# Mutational analysis of a nanobody against an Asticcacaulis WGR domain-containing protein

Target, a WGR domain-containing protein from Asticcacaulis (possibly a single domain of it): MLTSPPLFTGEVDASLAKQTEGARMWYRVMLKGENFVMKLSGKQTVHGFYTTRYVEATSEDDAEMKAVELIREDNYLRERVRNPKSDPPMIYLEEIEVLSSHSGEAGSGYSFYSDDD

Starting nanobody, numbered sequentially along the chain: QVQLVESGGGLVQAGGSLRLSCAASGRTSSIKSYGWFRQAPGKEREFVAAIYGRGGKTYYADSVKGRFTISRDNAKNTVYLQMNSLKPEDTAVYYCAANRYGAFWIGSEDEYAYWGQGTQVTVSS

The two are predicted to dock like this:
């Protein structure tokens, strides 16, 4: 070992970073939908919603993307959204939490609300 | 408020490659996705590729899958479109687009709030 400055080798930090990078974890992801023009209960109005999904992912960004994809592919929404092209509906990350144990379910359903505009 | 500036367009022979760049400035930390769109003469503007999140989930139009790659450099606030195996039908003005929030419809141009001026790509046969 010709160059051995032992006190500042990155061995410990590199090991820890390697162990935490890309690990698959479960995440609880709560999304908020805003500005969804939908016909519900026979009346077409602007709605918001909250929804929670549980996804297995390698990072918070990965988890958010997977949860949003579940919402985008949900036929219930796809069949009912009526927004004009100039006023698109939006999805926001509301809360995200890595879980210490597997929850088992992917989540389903929406808590819709309608505000007077 | 976000400004987008494309560069890297030009003339190239069929089978060749180009890399487009899109530099973003302004409130770029709020951008959830970037997209590339293109418009050929006499046609409607069409979706090419999108990248979502800082970790970079990507989406492609069927016509470019396997040939084009979208990527982002978060430190430079720049998005790239690597275009390989170019064909004459890829000739178009290419536009960079971005939104401030998560979009319900990735690939729909109506979901993008910010647009660049475009860069011309011409593929000769």
């Amino acid at each position: 070992m010709l160059t051995s400055p032992p006190l500042f080798t990155g061995e410990v930090d590199a090991s820890l970073a390697k162990q935490t990078e890309g690990a698959r974890m479960w995440y609880r992801v709560m999304l908020k939908g805003e500005n969804f023009v939908m016909k519900l209960s026979g009346k077409q109005t602007v709605h918001g919603f909250y929804t929670t999904r549980y996804v297995e992912a390698t990072s918070e960004d990965d988890a958010e993307m997977k949860a949003v994809e579940l919402i985008r592919e949900d036929n219930y929404l796809r069949e009912r959204v009526r927004n004009p092209k100039s006023d698109p509906p939006m999805i926001y990350l509301e809360e995200i939490e890595v879980l210490s144990s597997h929850s088992g379910e992917a989540g389903s359903g929406y808590s819709f609300y309608s505000d007077d505009d | 408020q976000v400004q987008l500036v494309e560069s890297g367009g030009g003339l190239v022979q069929a089978g060749g490659s180009l890399r487009l760049s899109c530099a973003a400035s302004g409130r770029t930390s709020s951008i959830k996705s970037y997209g590339w769109f293109r418009q050929a003469p006499g046609k409607e503007r069409e979706f090419v590729a999108a990248i979502y999140g800082r970790g970079g989930k990507t989406y492609y139009a069927d016509s470019v899958k396997g040939r084009f790659t979208i990527s982002r450099d978060n430190a430079k606030n720049t998005v790239y479109l690597q275009m390989n195996s170019l064909k004459p039908e890829d000739t178009a003005v290419y536009y960079c687009a971005a939104n401030r929030y998560g979009a319900f419809w990735i690939g729909s141009e109506d979901e993008y709030a910010y647009w660049g001026q475009g860069t011309q790509v011409t593929v000769s046969s």

All structures and outcomes below are computed estimates of interface quality, and none has been checked by experiment.

## CDR3 beside the target's strand and helix

The first variant carried G102P in CDR3, where the binder's Gly102 formed a backbone-to-backbone hydrogen bond with the target's strand residue Ile91. The predicted effect was neutral, and the starting design remained the incumbent. Pro102 kept that bond and touched the target's Val68. Elsewhere, the binder's Phe104 reached the target's Arg78, while its Glu111 left the target's Pro88. The position evidently did not need glycine's flexibility, but the small proline ring brought no net benefit.

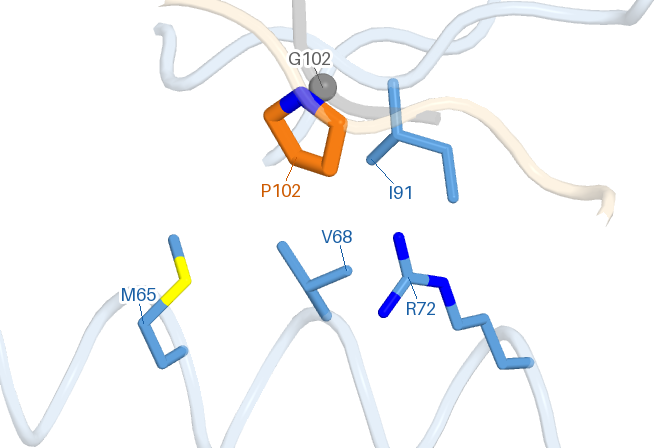
G102P beside the target's Met65, Val68, Arg72 and Ile91, with the old side chain in gray, the new one in orange and target residues in blue. Dashes in these pictures mark polar contacts in a single prediction; the discussion ignores those that don't recur across predictions.

I106D replaced a CDR3 isoleucine that rested against the target's Arg72. This variant scored far below the incumbent. No reliable pose emerged, so its contacts could not be read. Although aspartate can pair with arginine, the isoleucine may have been covering the nonpolar part of that side chain or supporting the loop, roles that suit a short, charged group poorly.

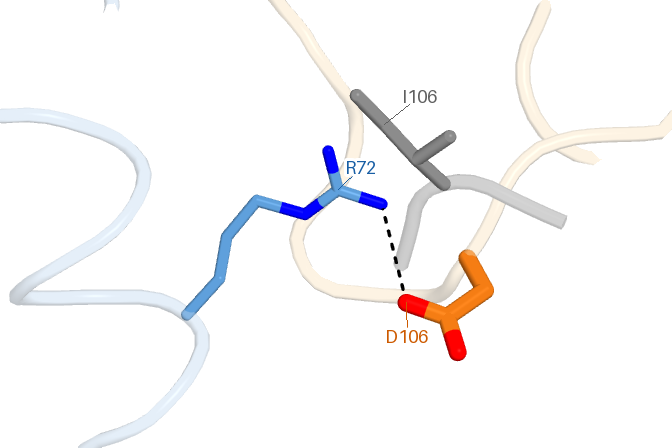
I106D next to the target's Arg72.

## CDR1 and CDR2 along the helix

In CDR2, Y52F removed the hydroxyl from a tyrosine that lay against the target's helical Met65. The predicted effect was negative, and the complex could no longer be modelled with confidence. Phenylalanine should have been able to preserve the methionine contact, so the result suggested that a polar group was useful here, near the target's charged helix residues.

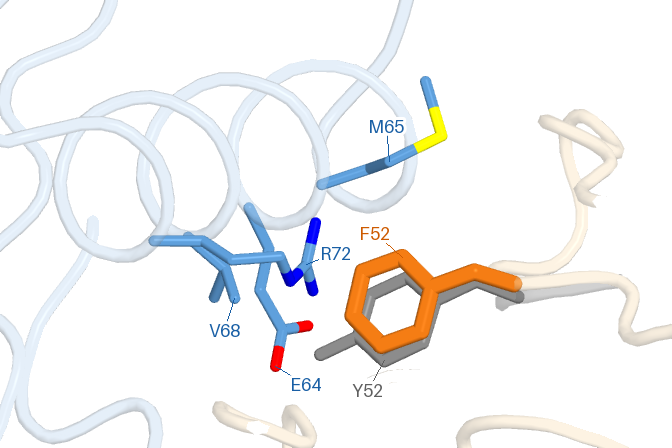
Y52F with the target's Glu64, Met65, Val68 and Arg72.

G55S added a side chain at a CDR2 glycine that had no consistent contact with the target. The variant scored below the incumbent and lacked a dependable pose. The contacts offered no explanation, though glycine may have allowed a turn geometry that serine adopts less readily.

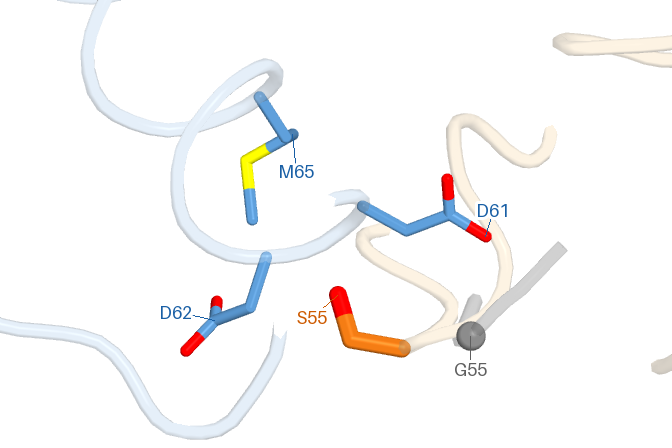
G55S near the target's Asp61, Asp62 and Met65.

The CDR1 mutation K32H altered a lysine that formed a salt bridge with the target's Glu64. Its predicted effect was strongly negative, and the binder's placement became uncertain. Histidine is shorter than lysine and mostly uncharged at neutral pH, so it probably could not sustain the ion pair.

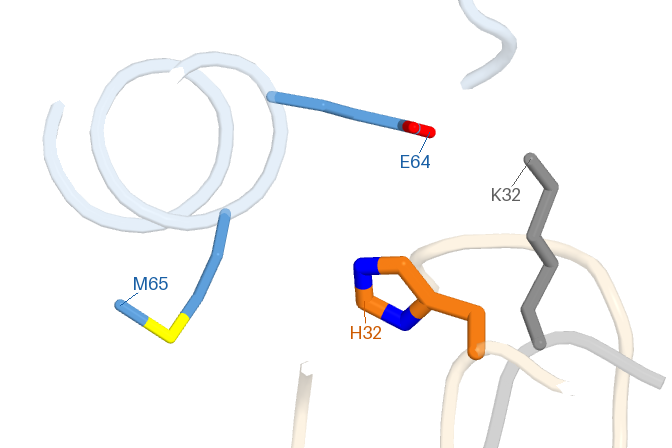
K32H opposite the target's Glu64 and Met65.

## The helix face around Met65 and Arg72

G102W returned to the CDR3 glycine whose backbone paired with the target's Ile91. This variant scored above the starting design and became the incumbent. Trp102 preserved the backbone bond, lay against the target's Glu64, Met65, Val68 and Ile91, and hydrogen-bonded to Glu64. The binder's Tyr52 gained contact with the target's Arg72, and its Glu111 traded Pro88 for a salt bridge to that arginine. Its Phe104 gained the target's Arg78 but lost Ile91. The large indole probably filled space between helix and strand that glycine left empty and proline only began to occupy, while also offering a hydrogen-bond donor.

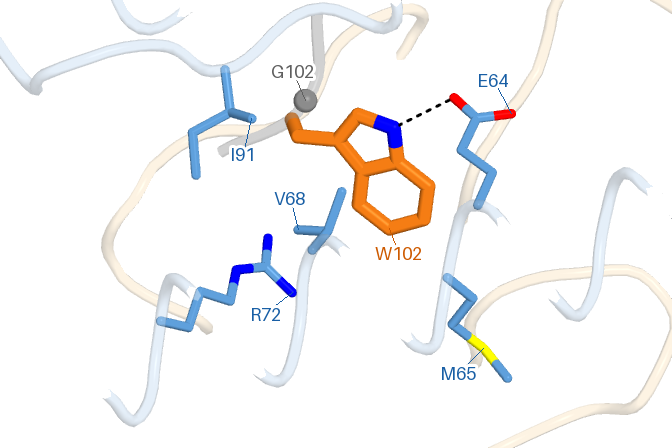
G102W among the target's Glu64, Met65, Val68, Arg72 and Ile91.

Y52D changed the CDR2 tyrosine, which now touched both Met65 and Arg72 of the target. The predicted effect was positive, and the mutation was carried forward. Asp52 gave up the methionine contact and formed a salt bridge with the target's Arg72, despite sitting close to the like-charged Glu69. In CDR3, Glu111 regained the target's Pro88 as Trp105 and Asp110 lost it, and Phe104 lost a backbone hydrogen bond to the target's Pro89. The ion pair apparently outweighed these costs. Together with Y52F, this suggested that polarity mattered more than an aromatic ring at position 52, although the two mutations were made in different backgrounds.

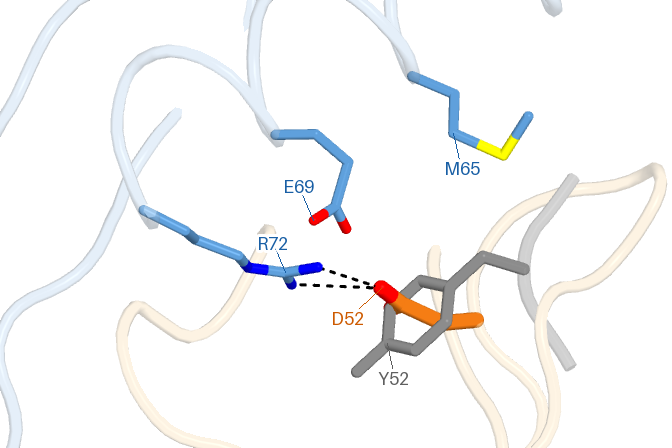
Y52D with the target's Met65, Glu69 and Arg72.

A103M lengthened a CDR3 residue whose backbone accepted a hydrogen bond from the target's Arg72. The resulting design scored below the incumbent. Met103 retained the bond and added no contact, which left the decline unexplained. A long, flexible side chain may simply have been costly where only the backbone was engaged.

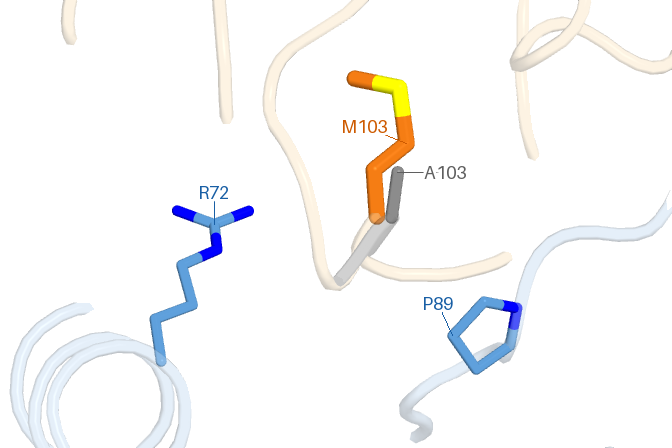
A103M near the target's Arg72 and Pro89.

The next variant combined R54L and K57Y in CDR2. The binder's Arg54 had lain against the target's Asp61 and formed a salt bridge with it, while its Lys57 was paired with the target's Glu69. Together, the mutations had a negative predicted effect. The binder shifted, with Leu54 touching Asp61 and making a backbone hydrogen bond to it, and Tyr57 meeting the target's Val12, Met65 and Glu69. The binder's Tyr59 also gained a hydrogen bond to the target's Arg72, and its Phe104 regained Ile91. These additions probably did not compensate for the lost ion pairs on an acidic helix face, but the cost could not be assigned to either mutation alone.

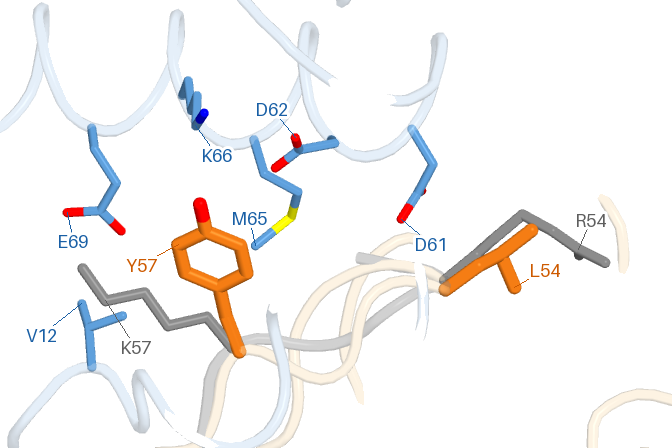
R54L and K57Y, with the old binder laid onto the new pose, near the target's Val12, Asp61, Met65 and Glu69.

## CDR3 flanks and the surface around Pro89

R100E reversed the charge of a CDR3 arginine that only grazed the target's Tyr92. The variant scored about level with the incumbent and was not retained. Glu100 had the same marginal contact, consistent with a position at the edge of the interface.

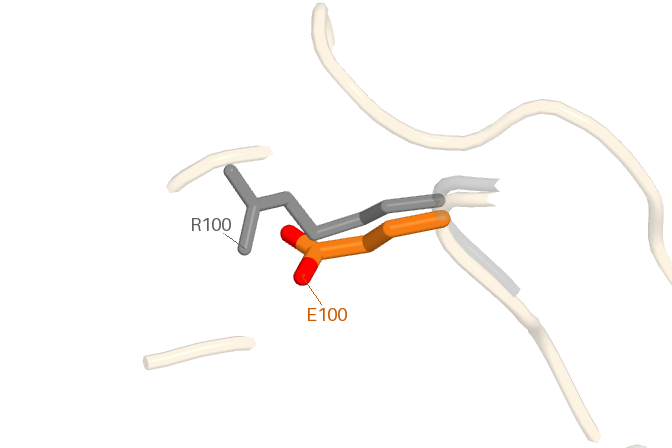
R100E, with no target residue close enough to be drawn.

E111D and A113D were introduced together toward the end of CDR3. The binder's Glu111 touched the target's Pro88, whereas its Ala113 had no stable target contact. The pair scored above the incumbent and replaced it. Asp111 stayed against Pro88, and Asp113 remained unengaged. The new contacts arose elsewhere: the binder's Lys57 settled against the target's Glu69, Tyr59 hydrogen-bonded to the target's Arg72, and Phe104 reached the target's Ile91. An indirect effect on loop shape or charge was plausible, but this variant did not separate the two mutations.

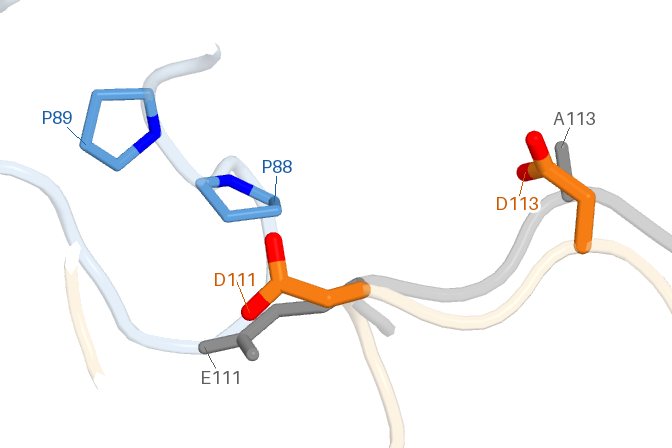
E111D and A113D, shown with the target's Pro88 and Pro89.

Another variant paired Y59F in CDR2 with F104E in CDR3. The binder's Tyr59 hydrogen-bonded to the target's Glu69 and Arg72, and its Phe104 sat among the target's Phe36, Arg72, Leu77, Arg78, Val81, Pro89 and Ile91. The predicted effect was strongly negative, and no trustworthy pose was obtained. Placing a carboxylate in a largely hydrophobic pocket was probably costly, and Y59F also removed the hydrogen-bonding hydroxyl. Their individual contributions remained unknown.

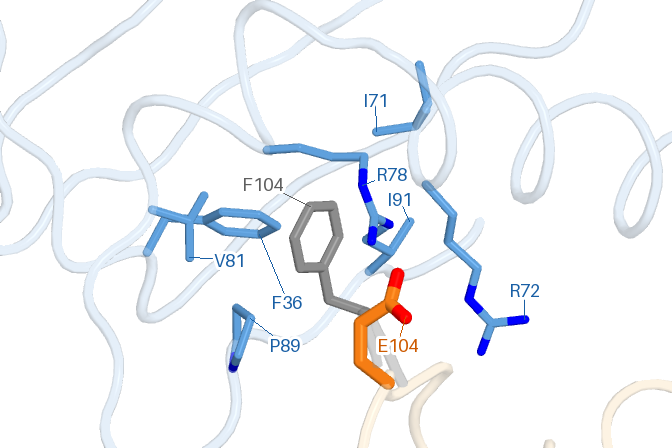
F104E with the target's Phe36, Ile71, Arg72, Arg78, Val81, Pro89 and Ile91.

R100E was then made on the incumbent carrying Asp111 and Asp113, where Arg100 still only brushed the target's Tyr92. This time the predicted effect was positive, and the variant became the incumbent. Glu100 was no more engaged than the arginine had been. The binder's Lys57 gained the target's Glu11, its framework Arg72 met the target's Leu16, and its Phe104 exchanged the target's Ile91 for Ile71. The local contacts did not explain the gain. Since the same mutation had been neutral earlier, any benefit may have depended on the surrounding CDR3 sequence.

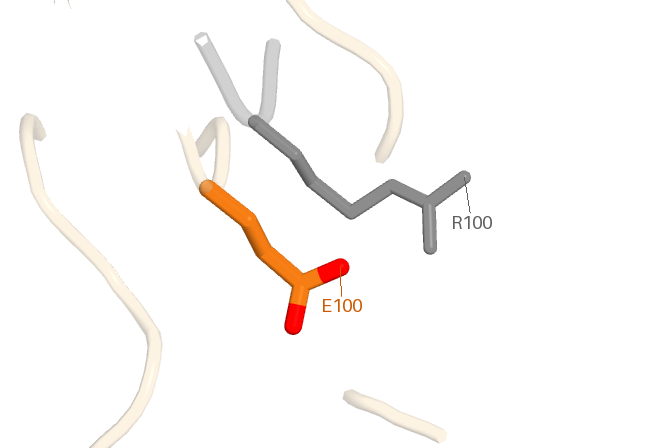
R100E in the Asp111 and Asp113 background, with no target residue near enough to be shown.

G107S altered a CDR3 glycine that made no persistent contact with the target. The variant scored far below the incumbent. Ser107 found no steady partner either, but the pose moved. In CDR2, Gly56 lost its backbone hydrogen bond with the target's Asp13, and Lys57 lost the target's Gly10 and Glu11. Glycine may have permitted a loop conformation or close approach on which those contacts depended.

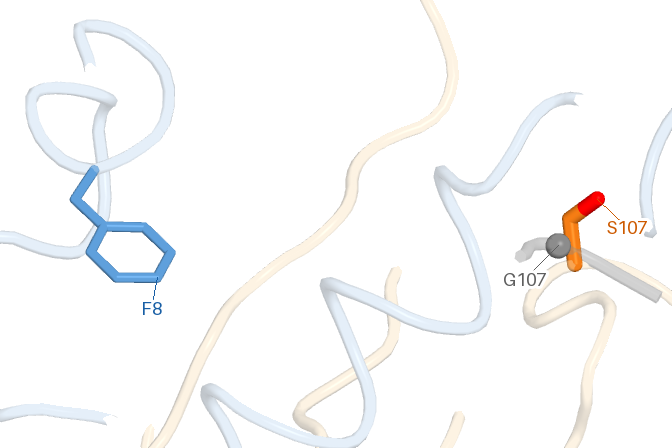
G107S near the target's Phe8.

W105F was combined with the reversion D113A, both in CDR3. The binder's Trp105 covered the target's Thr3, Val81, Asn83 and Pro89, while its Asp113 had no regular partner. The predicted effect was neutral, leaving the incumbent in place. Phe105 kept Val81 and Pro89 but not Thr3 or Asn83. The binder's Phe104 regained the target's Ile91, while its Gly56 lost the bond to the target's Asp13 and its framework Arg72 left the target's Leu16. Unless the mutations offset each other, a smaller aromatic ring sufficed at 105 and the charge at 113 was dispensable.

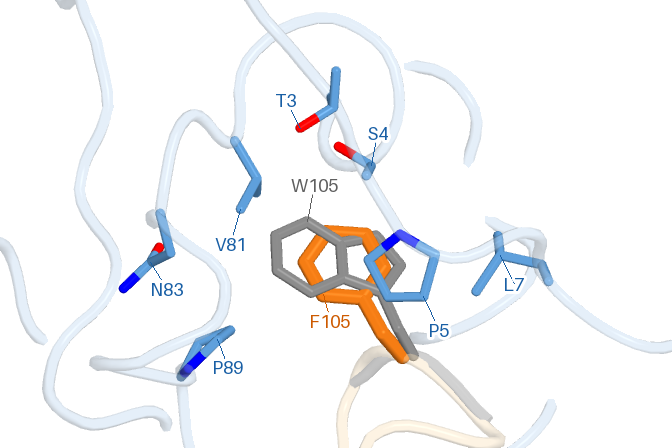
W105F with the target's Thr3, Val81, Asn83 and Pro89 among the surrounding residues.

## The assembled interface

The best design carried Y52D, R100E, G102W, E111D and A113D. It scored far above the starting nanobody, and its interface was predicted with confidence.

Its sequence was: QVQLVESGGGLVQAGGSLRLSCAASGRTSSIKSYGWFRQAPGKEREFVAAIDGRGGKTYYADSVKGRFTISRDNAKNTVYLQMNSLKPEDTAVYYCAANEYWAFWIGSEDDYDYWGQGTQVTVSS

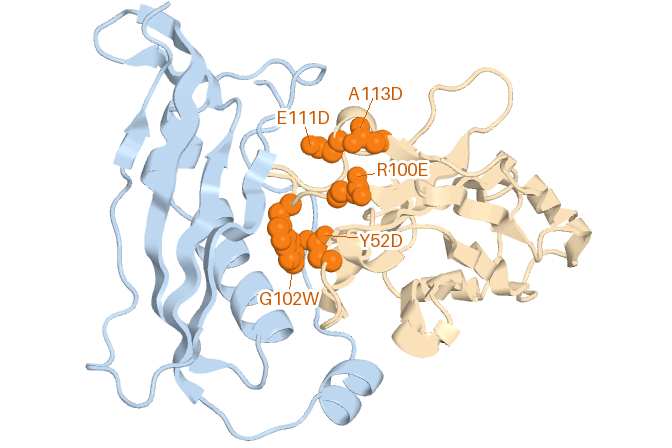
The whole final complex, with the target in pale blue, the binder in pale orange and side chains that differ from the start as orange spheres.

## What the target wants from a binder

The predictions favored an aromatic CDR3 core. This meant tryptophan at binder position 102, bridging the target's helix and Ile91 while preserving the backbone pairing, and phenylalanine at 104, in the pocket around the target's Phe36, Leu77 and Val81. Tyr101 lay over the target's Met90 and Tyr92 but was never varied. Position 105 appeared to accept either tryptophan or phenylalanine over the target's Val81 and Pro89.

Along the helix, the predictions favored complementary charges: the binder's Lys32, Arg54 and Lys57 opposite the target's Glu64, Asp61 and Glu69, respectively, and its Asp52 opposite the target's Arg72. The binder's Tyr59 added hydrogen bonds to that face, although positions 54, 57, 59 and 104 were changed only in pairs. Glu100 and the Asp111 and Asp113 pair seemed to help indirectly, with Glu100 doing so in only one background.

The predictions disfavored histidine at 32, phenylalanine at 52, methionine at 103 and aspartate in place of Ile106. They also disfavored stripping the positive charges from CDR2 and combining a charge at 104 with loss of the Tyr59 hydroxyl. Finally, they favored leaving Gly55 and Gly107 alone, since even serine was poorly tolerated at these positions despite their lack of steady target contacts.